# Changing the interface of a minibinder against RecR

The target was recombination protein RecR from Fibrobacteraceae, a member of a bacterial DNA repair family. Its site combined a stretch rich in proline and glycine with a neighbouring helix bearing both hydrophobic and charged side chains.

Target sequence, possibly a single domain of the protein: MNAEPQSLVTLIGEFASLPGIGQKTARRLAYHILSKRKDDVERFADNLISAVTKVHHCPNCFAFTDEEICETCKGRTGAKSICVVEKSSDIIPFERSGVHKGLYFVLGGVISPLDGIGPEQLHLPLLVKRIQDEGIEELVLALGSSPEADSTALMIDRMLQNTSVKRTRLARGIPMGSELEFVDEVTMLRAFEGRVSL

Starting minibinder, 81 residues: NRYRRRFRRYLLRYAREMGVPISEREVEEFLDFFMKLGAYLMGVRGEKEITPELLREFDELVEVKGRVYLMELAKAAAARQ

Backbone model:
Amino acid sequence: MNAEPQSLVTLIGEFASLPGIGQKTARRLAYHILSKRKDDVERFADNLISAVTKVHHCPNCFAFTDEEICETCKGRTGAKSICVVEKSSDIIPFERSGVHKGLYFVLGGVISPLDGIGPEQLHLPLLVKRIQDEGIEELVLALGSSPEADSTALMIDRMLQNTSVKRTRLARGIPMGSELEFVDEVTMLRAFEGRVSL
Amino acid sequence: NRYRRRFRRYLLRYAREMGVPISEREVEEFLDFFMKLGAYLMGVRGEKEITPELLREFDELVEVKGRVYLMELAKAAAARQ
């Protein structure tokens, strides 16, 4: 016996379909929505629709934008470096910290034999063309540290082996403030491999 | 062809070493993917034939990609519970 109205059950189901949202949290969110003013809920729904309607991938770098070309690609014409990231949200820490002054390129994923995700699905032909056409001198591979990301970085490196483009990967190290006793084996291996001279 | 058989042999070895069961269909899907990946790589680099040095690169790549594929298969099998 279901004590909740069907339209509420449906709304709970929609929230529960989101990654990281379980049934308990989805129910809490749904009841919160019911407690809001109808005008506020209507604005919320309109903004959901507006975002998915207006936000698209920049044709040059595949970052999320609601403009024809994203602000980074427009504002950094002539840059000689590209920071390659897995998803558009990965750009945020680089911009917030100011460490990268060049362009970005969003792969949208990693190479996955099981899922059939290869170079075309990650727009690598466009990346190669941009490197040539725009005189790019450095590619910063800012992919995650998973085996899939490492495999993707290796493929990109191999694609560019016959070029003069410098390929760099973000250093992987011991997090600040961590105790060495608790660092996992893979993190330690990568930190040791990346050790630098003093 | 002989490169496909070579890479099949490597994939099956890695599957045995990792303890990941793999079906004939799963092997052929990987090989189809890997052969396309290799052809793409050759095209981008302007390579017209497989030299001994390039074959060594492909052997390295089949290990890396093969192990990733096997890990993905194991994750997918676990997720079906």

On the target, the first stretch ran from I111 to about P125, while the helix and the loop after it ran from P147 to N162. The binder met them with its second and third helices. All structures and binding effects described here were inferred by computation, not observed in experiments. Each trial altered the working design, meaning the best design up to that point, and was compared with it.

## 1. F33W

Carrying F33W, the binder was predicted to attach to the target far less firmly. In helix 2, F33 had rested against target I111, S112, P113, G116, I117 and G118, whereas the tryptophan variant could not be placed with confidence. The larger ring may have been hard to accommodate in this version of the binder, though no reliable structure showed why. F33 stayed.

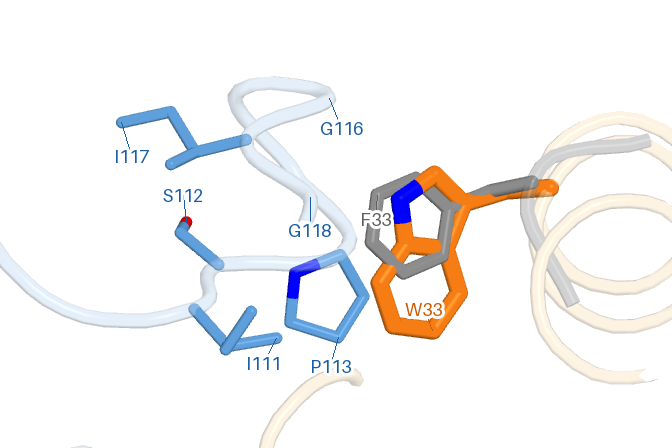
F33W beside target I111 to P113 and G116 to G118, with the old side chain gray, the new one orange and target residues blue. In every panel, a dashed line is a polar contact in that particular model; some don't hold up in repeat predictions, and the text doesn't count them.

## 2. E57D

Next to the working design, the E57D variant was modelled to bind about equally well. E57, in helix 3, had hydrogen-bonded to target Q161; the shorter aspartate formed a salt bridge with target R158 instead. Binder E47, E60 and L61 picked up contacts, while binder E72 lost its hydrogen bonds to target S112 and the L114 backbone. Gains and losses plausibly cancelled, and the change was not kept.

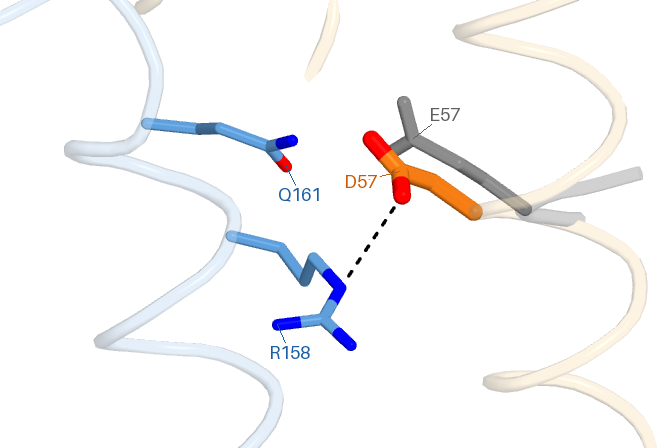
E57D with target R158 and Q161.

## 3. E60R

The model suggested that E60R left affinity far lower than before. E60, in helix 3, had formed a salt bridge with target R158, and the variant had no dependable binding arrangement. Reversing the charge probably replaced an attraction with repulsion between arginines. E60 was retained.

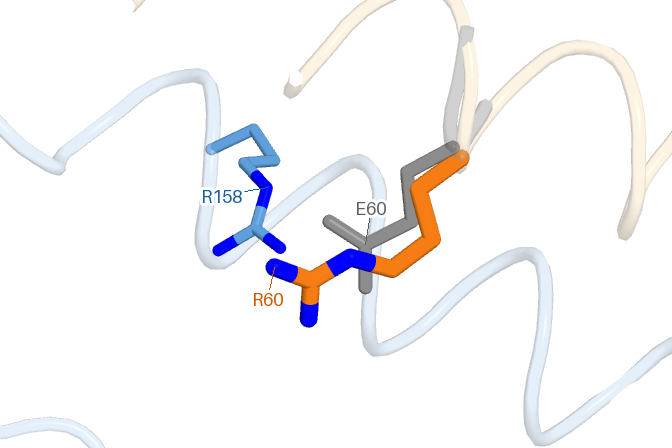
E60R near target R158, with the variant laid onto the earlier design's pose.

## 4. L73H

Variant L73H behaved in the calculations as a severely compromised binder. L73, in helix 3, had only grazed target L114, and histidine made no lasting contact. Elsewhere, binder F30 lost its packing against target P113, binder F33 against target G116, and binder E72 against target S112. The leucine's own slight contact did not explain so large an effect; it may have helped hold the binder's helices in position. The change was discarded.

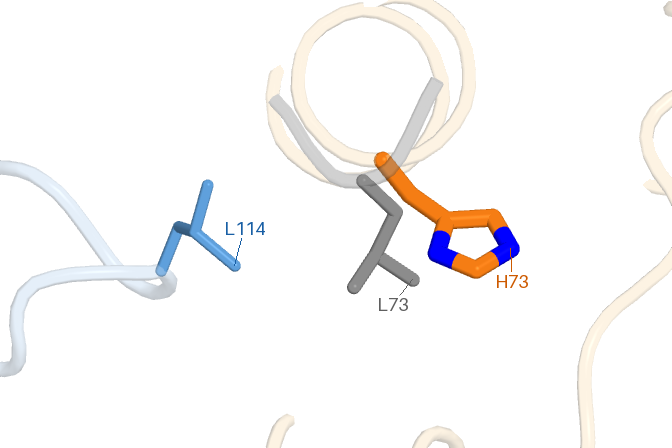
L73H beside target L114.

## 5. R45Q

The R45Q variant was predicted to bind much less tightly than the working design. From helix 2, R45 had hydrogen-bonded to the backbone of target R158 and lain against M159 and Q161, while its own backbone bonded to target N162. No trustworthy complex emerged with glutamine, which, being shorter and neutral, probably could not reproduce the arginine's reach. R45 stayed.

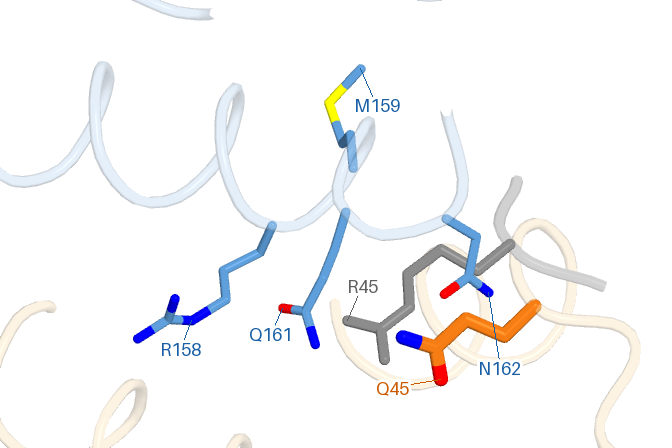
R45Q with target R158, M159, Q161 and N162, the variant superimposed on the earlier design's pose.

## 6. F30M

Computed engagement of the target by the F30M variant waned sharply. F30, in helix 2, had leaned on target P113, and with methionine the binder's placement became uncertain. Aromatic faces stack well against proline rings, an interaction that a flexible chain was unlikely to replace despite being hydrophobic. The starting sequence remained the working design.

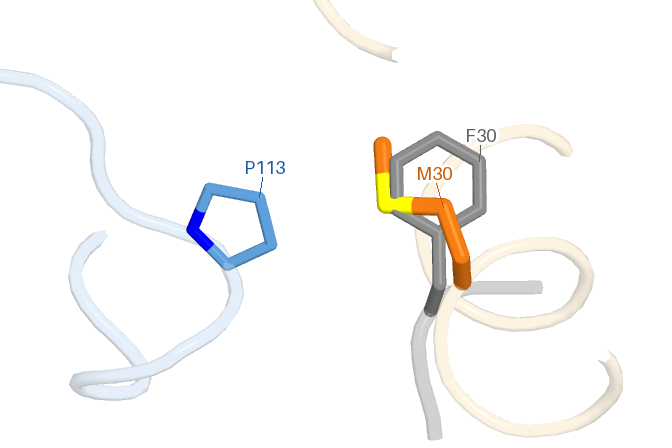
F30M beside target P113.

## 7. E57N and E72Q

With E57N and E72Q together, the binder was expected to attach more firmly. Both changes replaced an acid in helix 3 with a neutral amide. N57 kept the hydrogen bond to target Q161 and added one to R158. Q72 preserved the bonds to target S112 and the L114 backbone, but no longer put a negative charge near target E148.

Binder R45 also gained a hydrogen bond to target Q161, and binder E60 and L61 gained packing, although binder K75 lost its salt bridge to target E148. Relief of repulsion and added hydrogen bonding were both plausible causes, but neither change was tested alone. Both entered the working design.

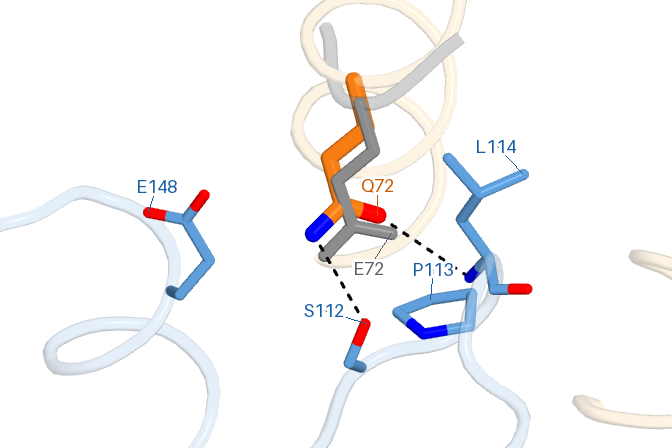
E72Q with target S112, P113, L114 and E148.

## 8. L41E

Compared with the new working design, the L41E variant bound far worse in the model. L41, in helix 2, had nestled among target M155, R158 and M159. Glutamate still touched R158 and M159 but lost M155, and binder R45 lost its hold on target N162. No salt bridge to R158 appeared, so the likely cost was an uncompensated charge beside methionines. L41 was kept.

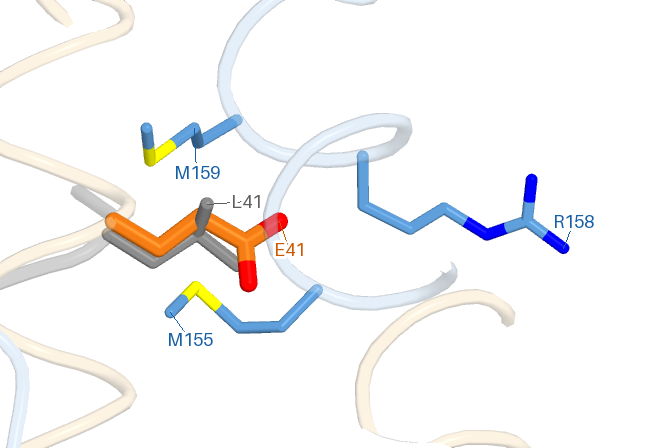
L41E with target M155, R158 and M159.

## 9. F33W

Applied to the design carrying N57 and Q72, F33W left predicted affinity about where it was. Tryptophan retained the phenylalanine's contacts with target I111, P113, G116 and I117 but lost S112 and G118, while binder V68 gained contact with target P113.

The contrast with trial 1 suggested that the changes at 57 and 72 had made the interface more tolerant of a larger ring. Tryptophan nevertheless offered no advantage and was not carried forward.

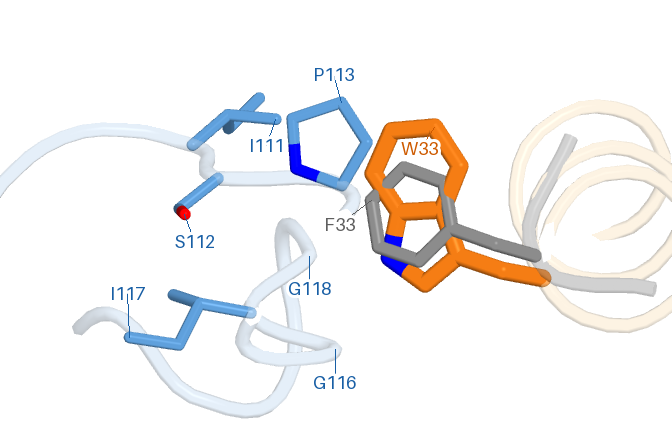
F33W against target I111, S112, P113, G116, I117 and G118.

## 10. Y40F

Variant Y40F behaved as an improved binder in the predictions. Y40, in helix 2, had contacted target P119, P125 and M159. Phenylalanine kept these and also reached L124 and M155. Removing the hydroxyl probably let the ring settle more fully into a nonpolar patch whose side chains offered little hydrogen bonding. F40 joined the working design.

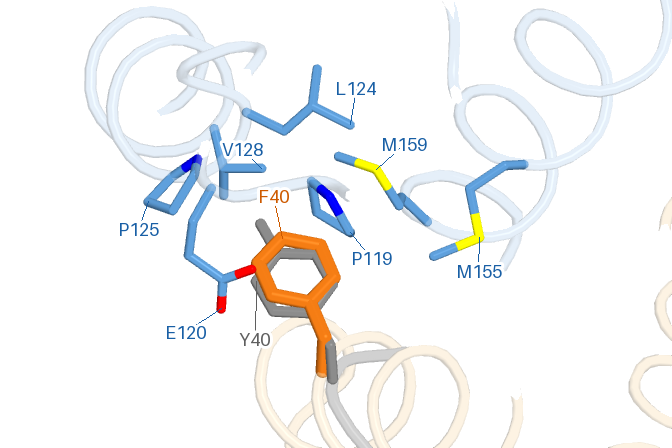
Y40F among target P119, L124, P125, M155 and M159.

## 11. F33V

The F33V variant was computed to bind far less tightly than the working design. Of the target stretch that F33 had covered between I111 and G118, valine touched only P113. Binder L41 also lost target M155, and binder Q72 lost its hydrogen bonds to target S112 and L114. The small, branched side chain apparently could not span this surface, loosening other parts of the interface. F33 stayed.

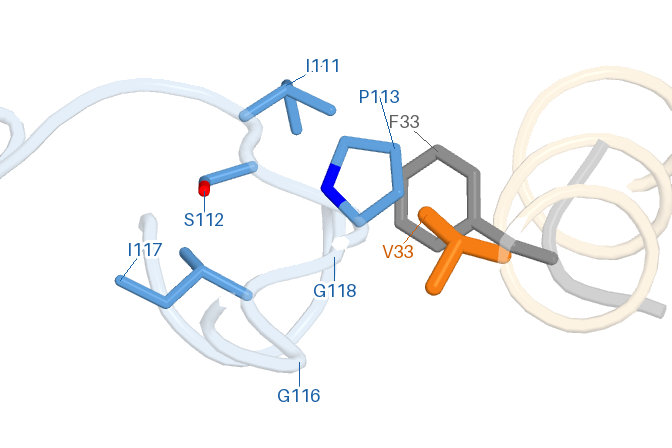
F33V with target I111 to P113 and G116 to G118.

## 12. F40M

Modelled engagement of the target weakened with F40M. F40 had sat among target P119, L124, P125, M155 and M159, but the variant adopted a different pose, in which methionine met target P113 and G118. The rigid ring may therefore have helped fix the binder's orientation as well as cover hydrophobic surface. F40 was retained.

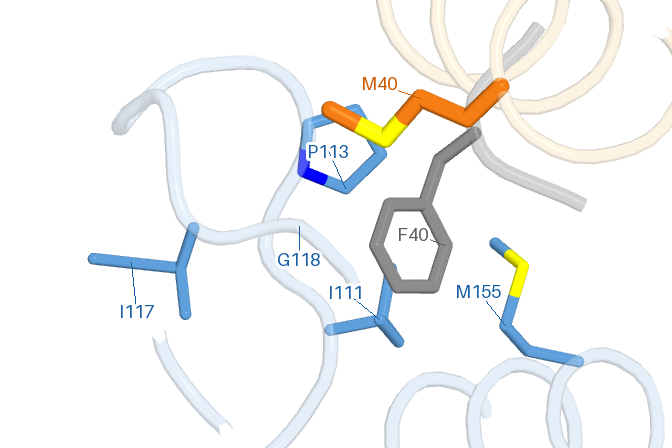
F40M with target I111, P113, I117, G118 and M155, the old binder laid onto the new pose.

## 13. L61M and Y69K

Carrying L61M and Y69K, the binder was predicted to hold the target much less firmly. In helix 3, L61 had lain against target L154 and M155, and Y69 against target P113 and L114. The variant yielded no convincing complex. Exchanging a ring for a charge beside nonpolar residues was a plausible cause, but the methionine's share could not be separated. Neither change was kept.

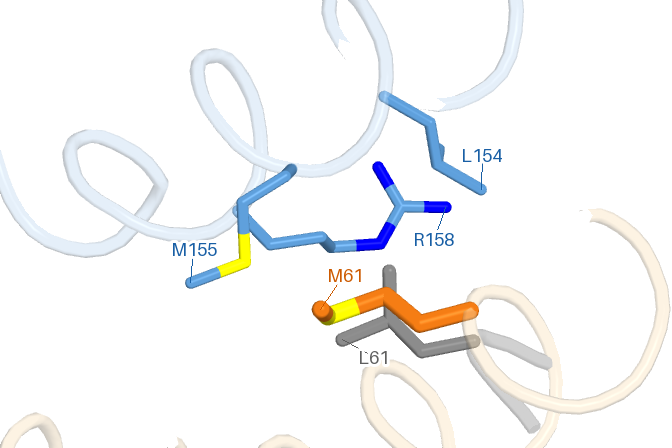
L61M with target L154, M155 and R158, the variant overlaid on the earlier design's pose.

## 14. L37P

Set against the working design, the L37P variant was expected to bind far worse. L37 had bridged target P119 and M155, and the proline variant could not be positioned reliably. Proline lacks the backbone amide hydrogen that a helix relies on, so it probably distorted helix 2 besides removing the leucine's packing. L37 stayed.

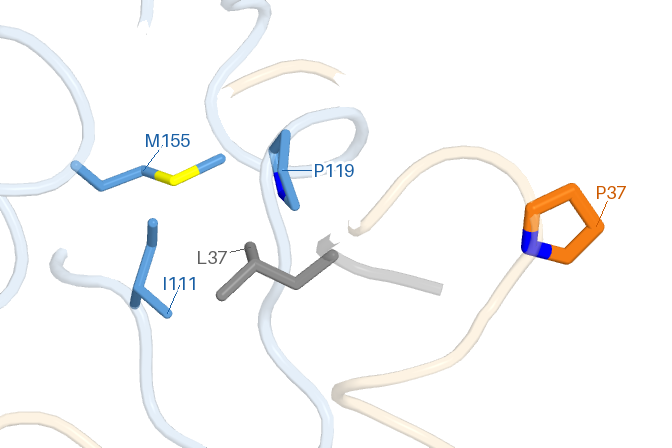
L37P with target I111, P119 and M155, the variant placed on the earlier design's pose.

## 15. K65F

The model suggested that K65F raised affinity for the target. K65, in helix 3, had touched target I111 and hydrogen-bonded to the side chain and backbone of S151. Phenylalanine gave up those bonds but fitted against target I111, P113, S151 and M155. Binder V68 gained contact with target P113, while binder F33 lost target I117 and G118. Nonpolar packing across both halves of the site apparently outweighed the losses, and the change was kept.

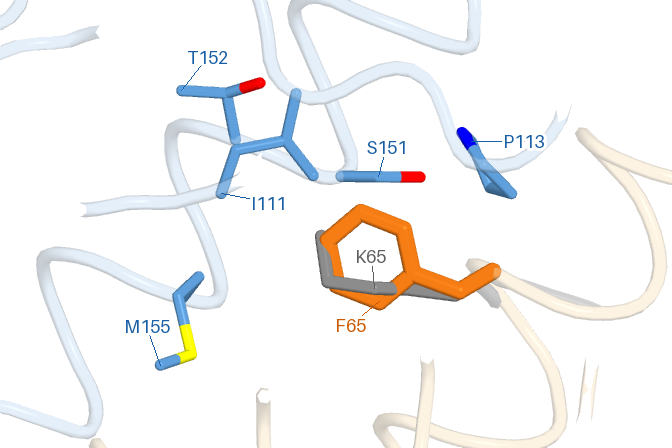
K65F among target I111, P113, S151, T152 and M155.

## The resulting design

The best design carried Y40F, E57N, K65F and E72Q. It was predicted to bind far better than the starting design, and its interface was modelled with confidence.

Final sequence: NRYRRRFRRYLLRYAREMGVPISEREVEEFLDFFMKLGAFLMGVRGEKEITPELLRNFDELVEVFGRVYLMQLAKAAAARQ

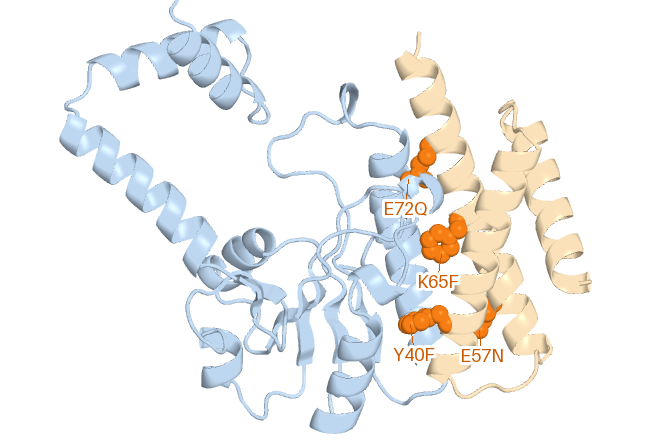
The whole final complex, with the target pale blue, the binder pale orange and the side chains that differ from the start as orange spheres.

## What the predictions favored for this target

The predictions favored a hydrophobic, largely aromatic centre. Binder F30 and F33 covered the region around target P113, F40 occupied the patch around target P125 and M159, and F65 linked target I111 and P113 to M155. Binder L37 and L41 supplied aliphatic packing against target M155. Binder L61 and Y69 also appeared worth keeping, though they were tested only together, as did L73 despite its slight contact.

At the edges, the predictions favored matched polar groups: an acid at binder position 60 opposite target R158, a long arginine at 45 reaching that residue's backbone, and, as a pair, neutral amides at 57 and 72.

They disfavored a negative charge at binder position 41, a positive one at 60, histidine at 73 and proline at 37 within helix 2. They also went against replacing the rings at 30 or 40 with methionine, or the ring at 33 with valine. Tryptophan at 33 was at best tolerated, and at positions 30, 33, 40 and 65 nothing tried was predicted to surpass phenylalanine.